Side-chain changes in a minibinder against Amycolatopsis signal peptidase I

Target sequence: MKILALLASAASGLLVLRWAKRRWAVIAVTGSSMTPTFHEGDRILARQRPQAIAVGDVVVLENPGSGPLPVRWTVKRVVAVGGDTVPEEAAGRVAAGAVVPPRHLVVLGDNRALSADSRHHGYFPEDRVFGLALRRLG

Starting minibinder, 90 residues: SGENYSEEEKRRYFETFKDFLRDFVEAYKKDPSQVTRGNYFELEQVAEDMLEILGGDDEDMREFLREIEEAGFDFDRLVEVLERFLEKNQ

The site on the peptidase is mostly loops. Binder F20, D23, F24, A27, Q34 and V35 cover target residues A113 to A116. On the binder's second helix, N39 and E42 hydrogen-bond to that stretch's backbone, and E42 also pairs with target K76. Binder Y5, Y13 and I53 surround target R93.

Every effect on binding here is a computational judgment of a predicted interface, so neither structures nor outcomes are measured. Each mutant is made from and compared with the baseline, the best design so far, and all changes are in the binder.

1. N39R scores far below the starting design. The asparagine hydrogen-bonds to target S32 and the backbone of target L114, whereas the arginine lies against target H120 with the binder in another pose. A long, charged side chain probably cannot fit where the short amide does.

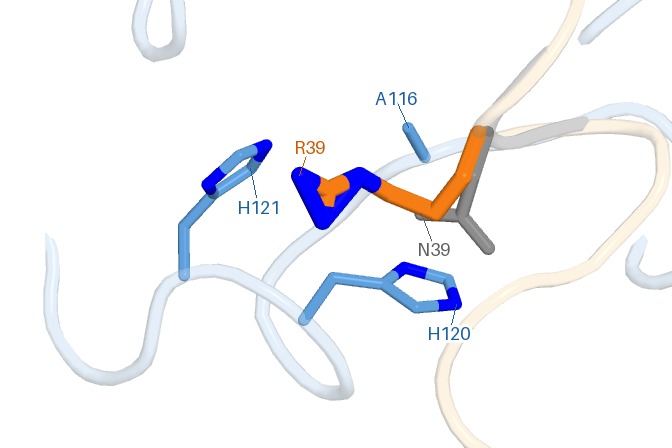
N39R near target A116, H120 and H121, with the old binder overlaid on the new pose (old side chain gray, new orange, target residues blue). Throughout, dashed lines are the polar contacts of just the one model drawn; a bond that most other predictions lack is treated as absent in the text.

2. With Y13D, Q34V and E42D, computed binding drops sharply. In the baseline, Y13 touches target R93, Q34 meets target S32 and L114, and E42 engages target T74, K76 and A116. The mutant cannot be placed reliably, and the blame cannot be divided among the changes.

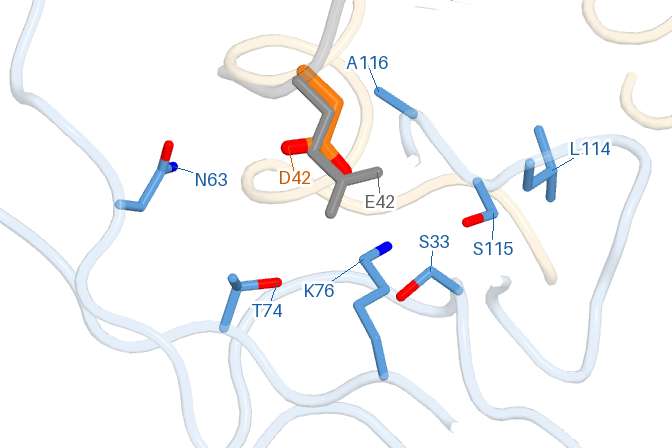
E42D among target residues including T74, K76 and A116.

3. T16A, E44F and L54R together improve predicted binding and become the baseline. On the first helix, A16 settles against target G92, which threonine only grazes, and binder R12 gains a hydrogen bond to the backbone of target R93. On the second, F44 reaches target P68, while position 54 still has no lasting contact and Q45 leaves target H121. An aromatic ring suits a proline surface, but no change is tested alone.

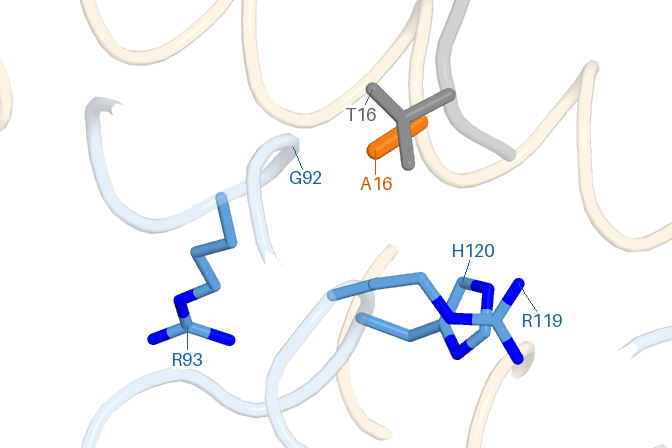
T16A beside target G92, R93, R119 and H120.

4. The A16H and E42N mutant is predicted to bind far worse, and its pose is uncertain. Histidine may crowd target G92, where alanine fits, and asparagine lacks the charge to pair with target K76. Either could be responsible.

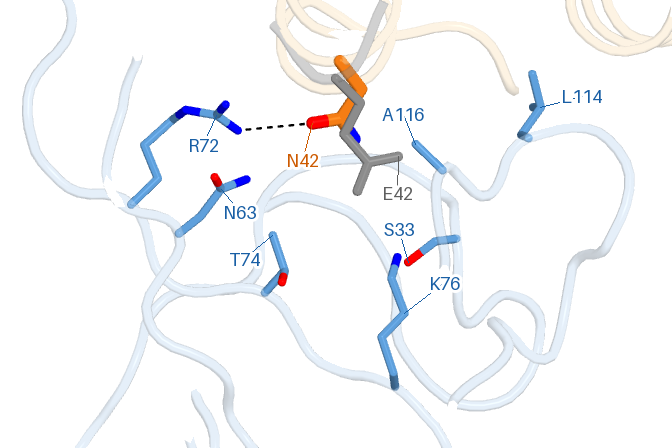
E42N with target R72, T74, K76 and A116 nearby.

5. E42T alone is far inferior by the score. Threonine still touches target A116 but gives up the salt bridge to target K76 and the hydrogen bonds to target T74 and the A116 backbone. Binder R12, N39 and F44 lose contacts too. This suggests that glutamate's reach and charge help seat the wider interface.

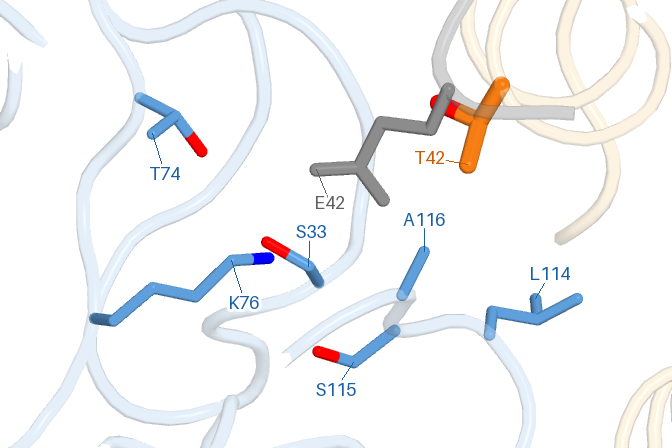
E42T facing target T74, K76, L114 and A116.

6. R12P greatly reduces predicted binding. Arginine hydrogen-bonds to the backbone of target G92 and R93, while proline keeps no stable contact. Proline cannot donate those bonds and may also distort the first helix.

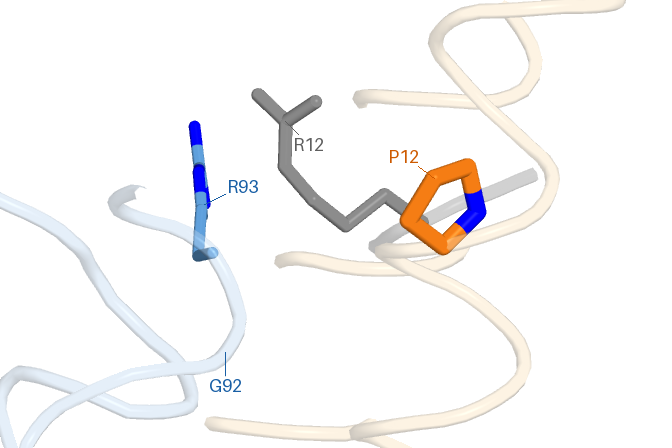
R12P next to target G92 and R93.

7. F41Y with D49E scores above the baseline, and both are carried forward. E49 keeps the salt bridge that aspartate now makes with target R93, and adds packing and a hydrogen bond with target H121. Y41 retains target V71 but not L69, and binder V46 loses target H121. Glutamate's extra methylene plausibly lets it serve both partners, though the tyrosine may contribute.

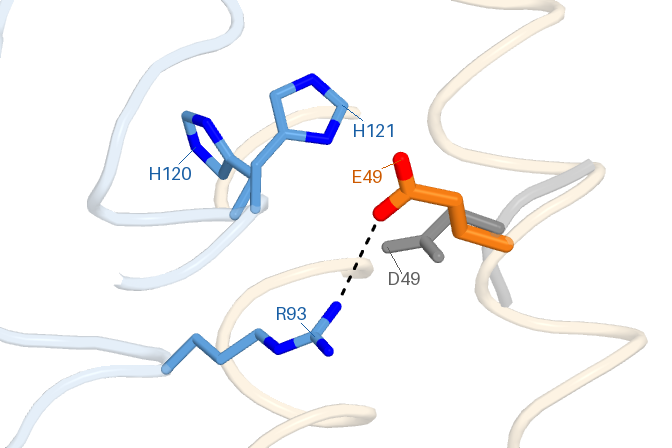
D49E with target R93, H120 and H121.

8. Combining F20W, E42D and Q45I sends computed binding far down. W20 keeps the old ring's packing and adds a hydrogen bond to the backbone of target S115, and I45 finds target L69. However, D42 pairs with target R72 instead of K76 and loses glutamate's hydrogen bonds, while binder F44 leaves target P68. The shorter acid is a reasonable suspect, though it is not isolated.

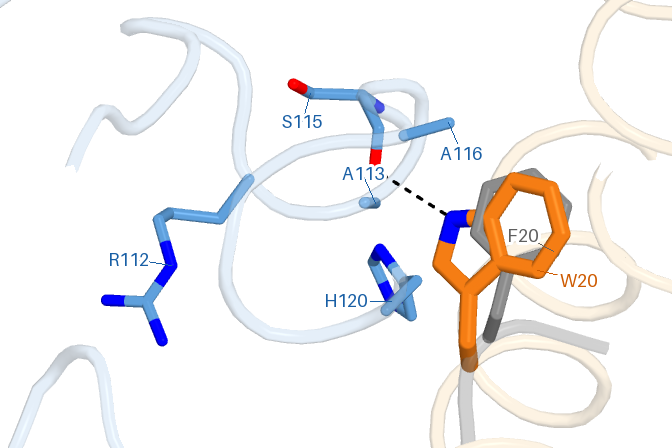
F20W against target S115, A116 and H120.

9. Y13A is superior by the score and joins the baseline. Alanine still touches target R93, and binder R12 now packs there too, so removing the ring may make room around that arginine. Further off, binder Q45 gains a hydrogen bond to target N63, Y41 shifts from target V71 to R72, and E42 loses its bond to target T74.

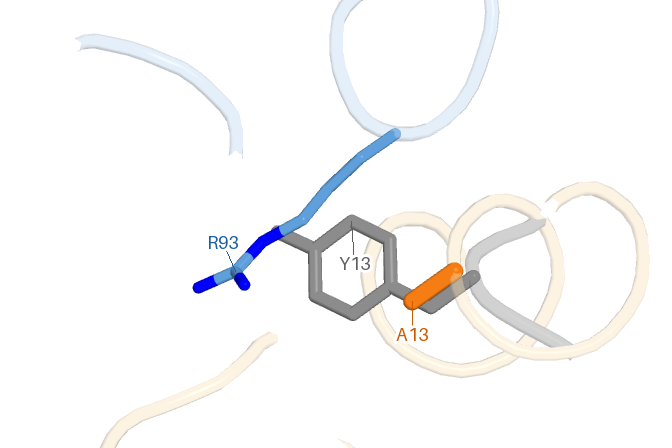
Y13A beside target R93.

10. E42V plus Q45L scores far below the baseline, with no dependable pose. Nonpolar side chains cannot reproduce E42's salt bridge to target K76 or Q45's hydrogen bonds to target N63 and R72, which probably explains the fall.

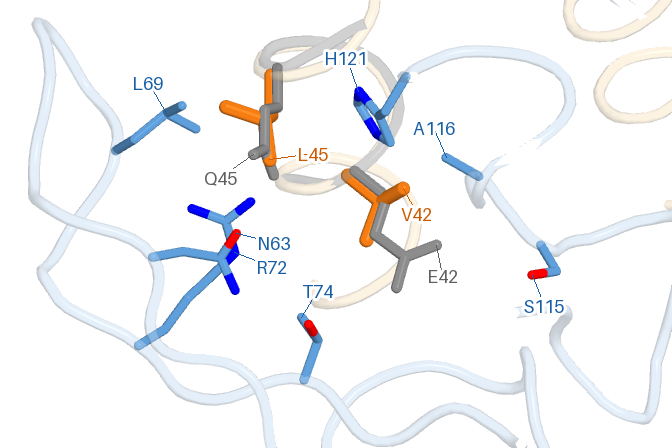
E42V and Q45L overlaid on the earlier pose, near target N63, R72, A116 and H121.

11. Predicted binding is reduced for E9I, R12M and E42D together. I9 gives up a salt bridge to target R93, and M12 rests on target G92 and A95 without arginine's hydrogen bond. D42 again switches from target K76 to R72, while binder F24, Q34 and V35 come off target L114. Any of these losses could matter.

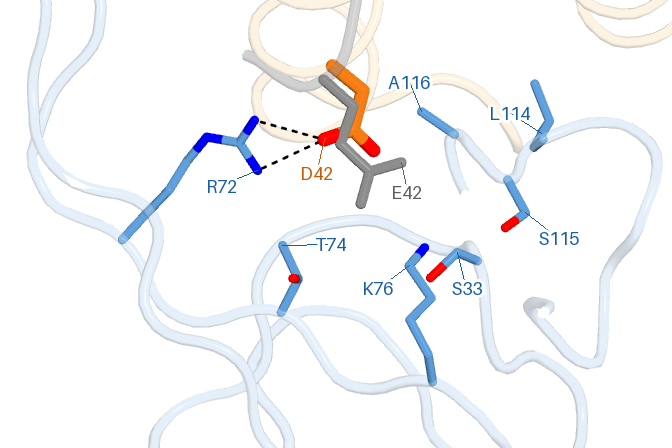
E42D near target R72, K76, L114 and A116.

12. R12A is predicted to bind worse. Alanine touches target R93 but neither bonds to its backbone nor reaches target G92, and binder Y41, F44 and Q45 lose contacts with target P68 or R72. Since alanine suits a helix, the arginine side chain itself appears useful.

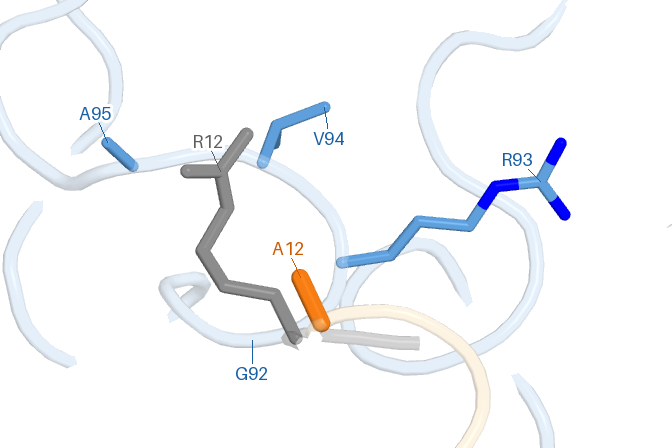
R12A along target G92, R93, V94 and A95.

13. R12L with F44L is far inferior by the score. L12 only brushes target G92 and R93, and L44 loses the ring's hold on target P68 and L69. Binder Y41 also leaves target L69 and R72. Hydrophobicity alone seems a poor substitute, though each change's share is unknown.

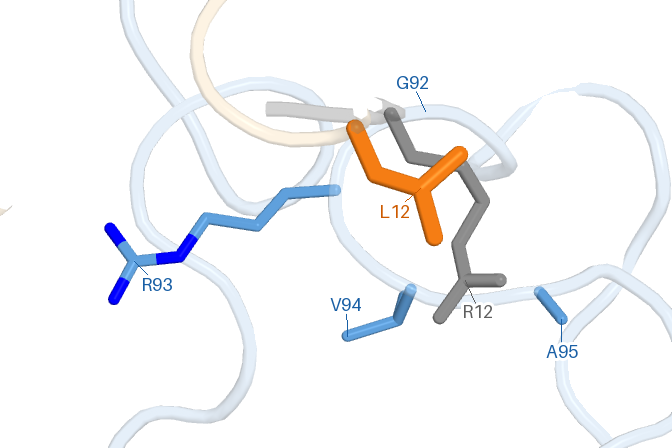
R12L beside target residues G92 to A95.

14. Computed binding falls steeply with N39Y. The hydrogen bonds to target S32 and L114 disappear, and the binder docks differently, with tyrosine against target L134 and R135. As with arginine, the replacement is probably too large for the original spot.

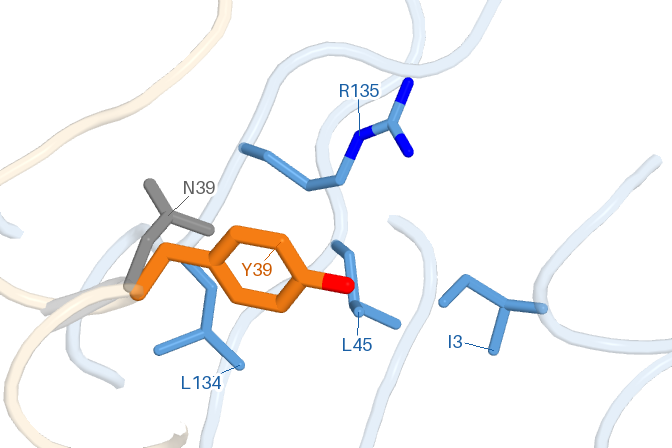
N39Y near target I3, L45, L134 and R135, with the old binder overlaid on the new pose.

15. R12T and N39K together score far below the baseline. No trustworthy pose emerges to explain this. Threonine may be too short to reach the backbone of target R93, and lysine cannot mimic the amide between target S32 and L114.

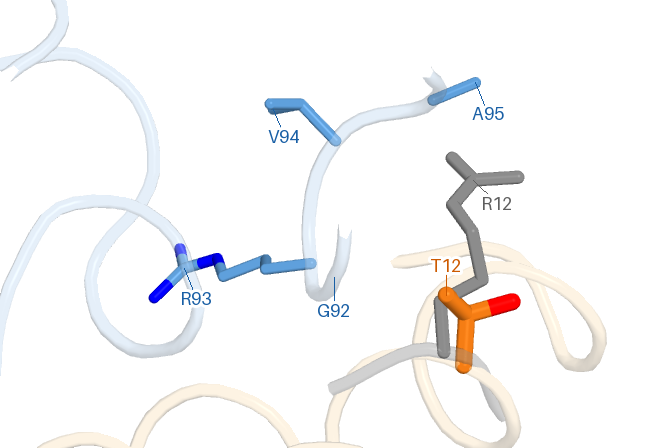
R12T overlaid on the earlier pose, beside target residues G92 to A95.

16. A13Q lowers predicted binding. Both side chains touch target R93, so the local contact does not explain it. Binder E9 and R12 gain contacts nearby, but Q34 loses target L114 and Q45 loses its bond to target N63. Perhaps the larger residue shifts how the binder sits.

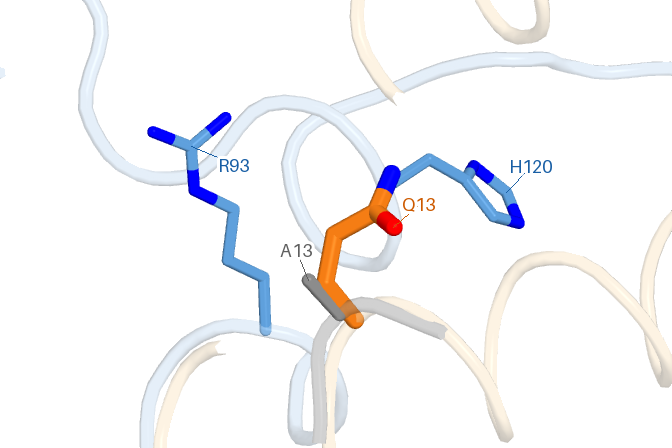
A13Q with target R93 and H120.

17. I53E leaves predicted binding essentially unchanged, so the baseline stays. On the second helix, packing against target R93 becomes a salt bridge to it. That and new contacts from binder Y5 and E9 may be offset by losses at binder A16, Y41 and Q45.

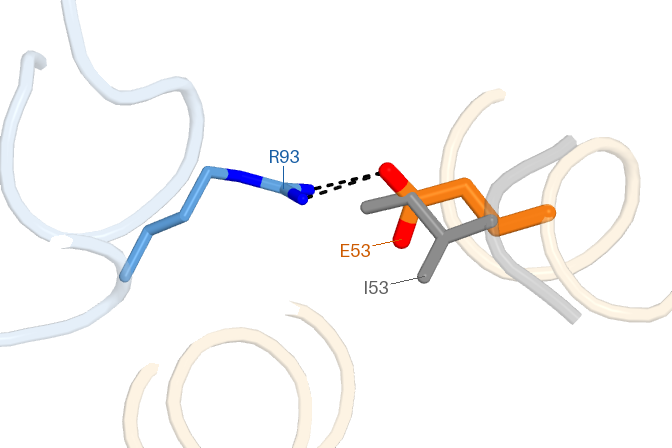
I53E next to target R93.

The best design is mutant 9, which carries Y13A, T16A, F41Y, E44F, D49E and L54R. It is predicted to bind far better than the start, with a confidently modelled interface.

Final sequence: SGENYSEEEKRRAFEAFKDFLRDFVEAYKKDPSQVTRGNYYELFQVAEEMLEIRGGDDEDMREFLREIEEAGFDFDRLVEVLERFLEKNQ

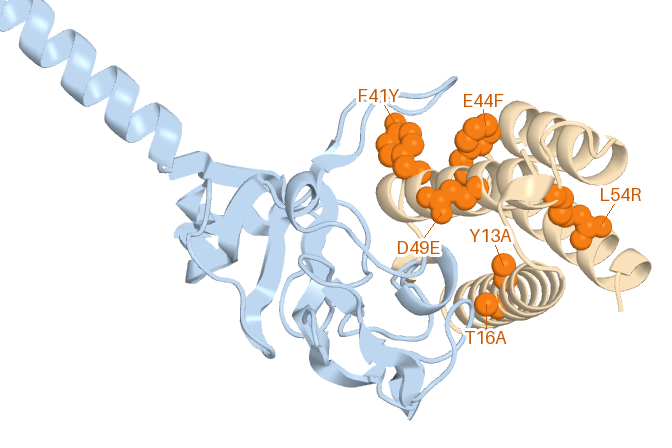
The final complex, with the target pale blue, the binder pale orange and side chains that differ from the start as orange spheres.

The predictions favor a binder that holds the target's L114 to A116 loop with precisely sized polar groups: asparagine at 39, which also reaches target S32, and glutamate at 42, which pairs with target K76. Every mutant replacing either scores lower. Binder F20, F24, A27 and V35 supply nonpolar cover for this loop, though none is tested alone.

Around target G92 and R93, the predictions prefer arginine at binder position 12 and a small alanine at 13, while 53 accepts isoleucine or glutamate. Binder A16 against target G92, aromatics at 41 and 44 over target P68 to R72, and E49 spanning target R93 and H121 are also favored, though only as parts of combined changes. The things to avoid, by the score, are long or bulky residues at 39, shorter or uncharged ones at 42, larger side chains at 13, and replacing the arginine at 12, especially with proline.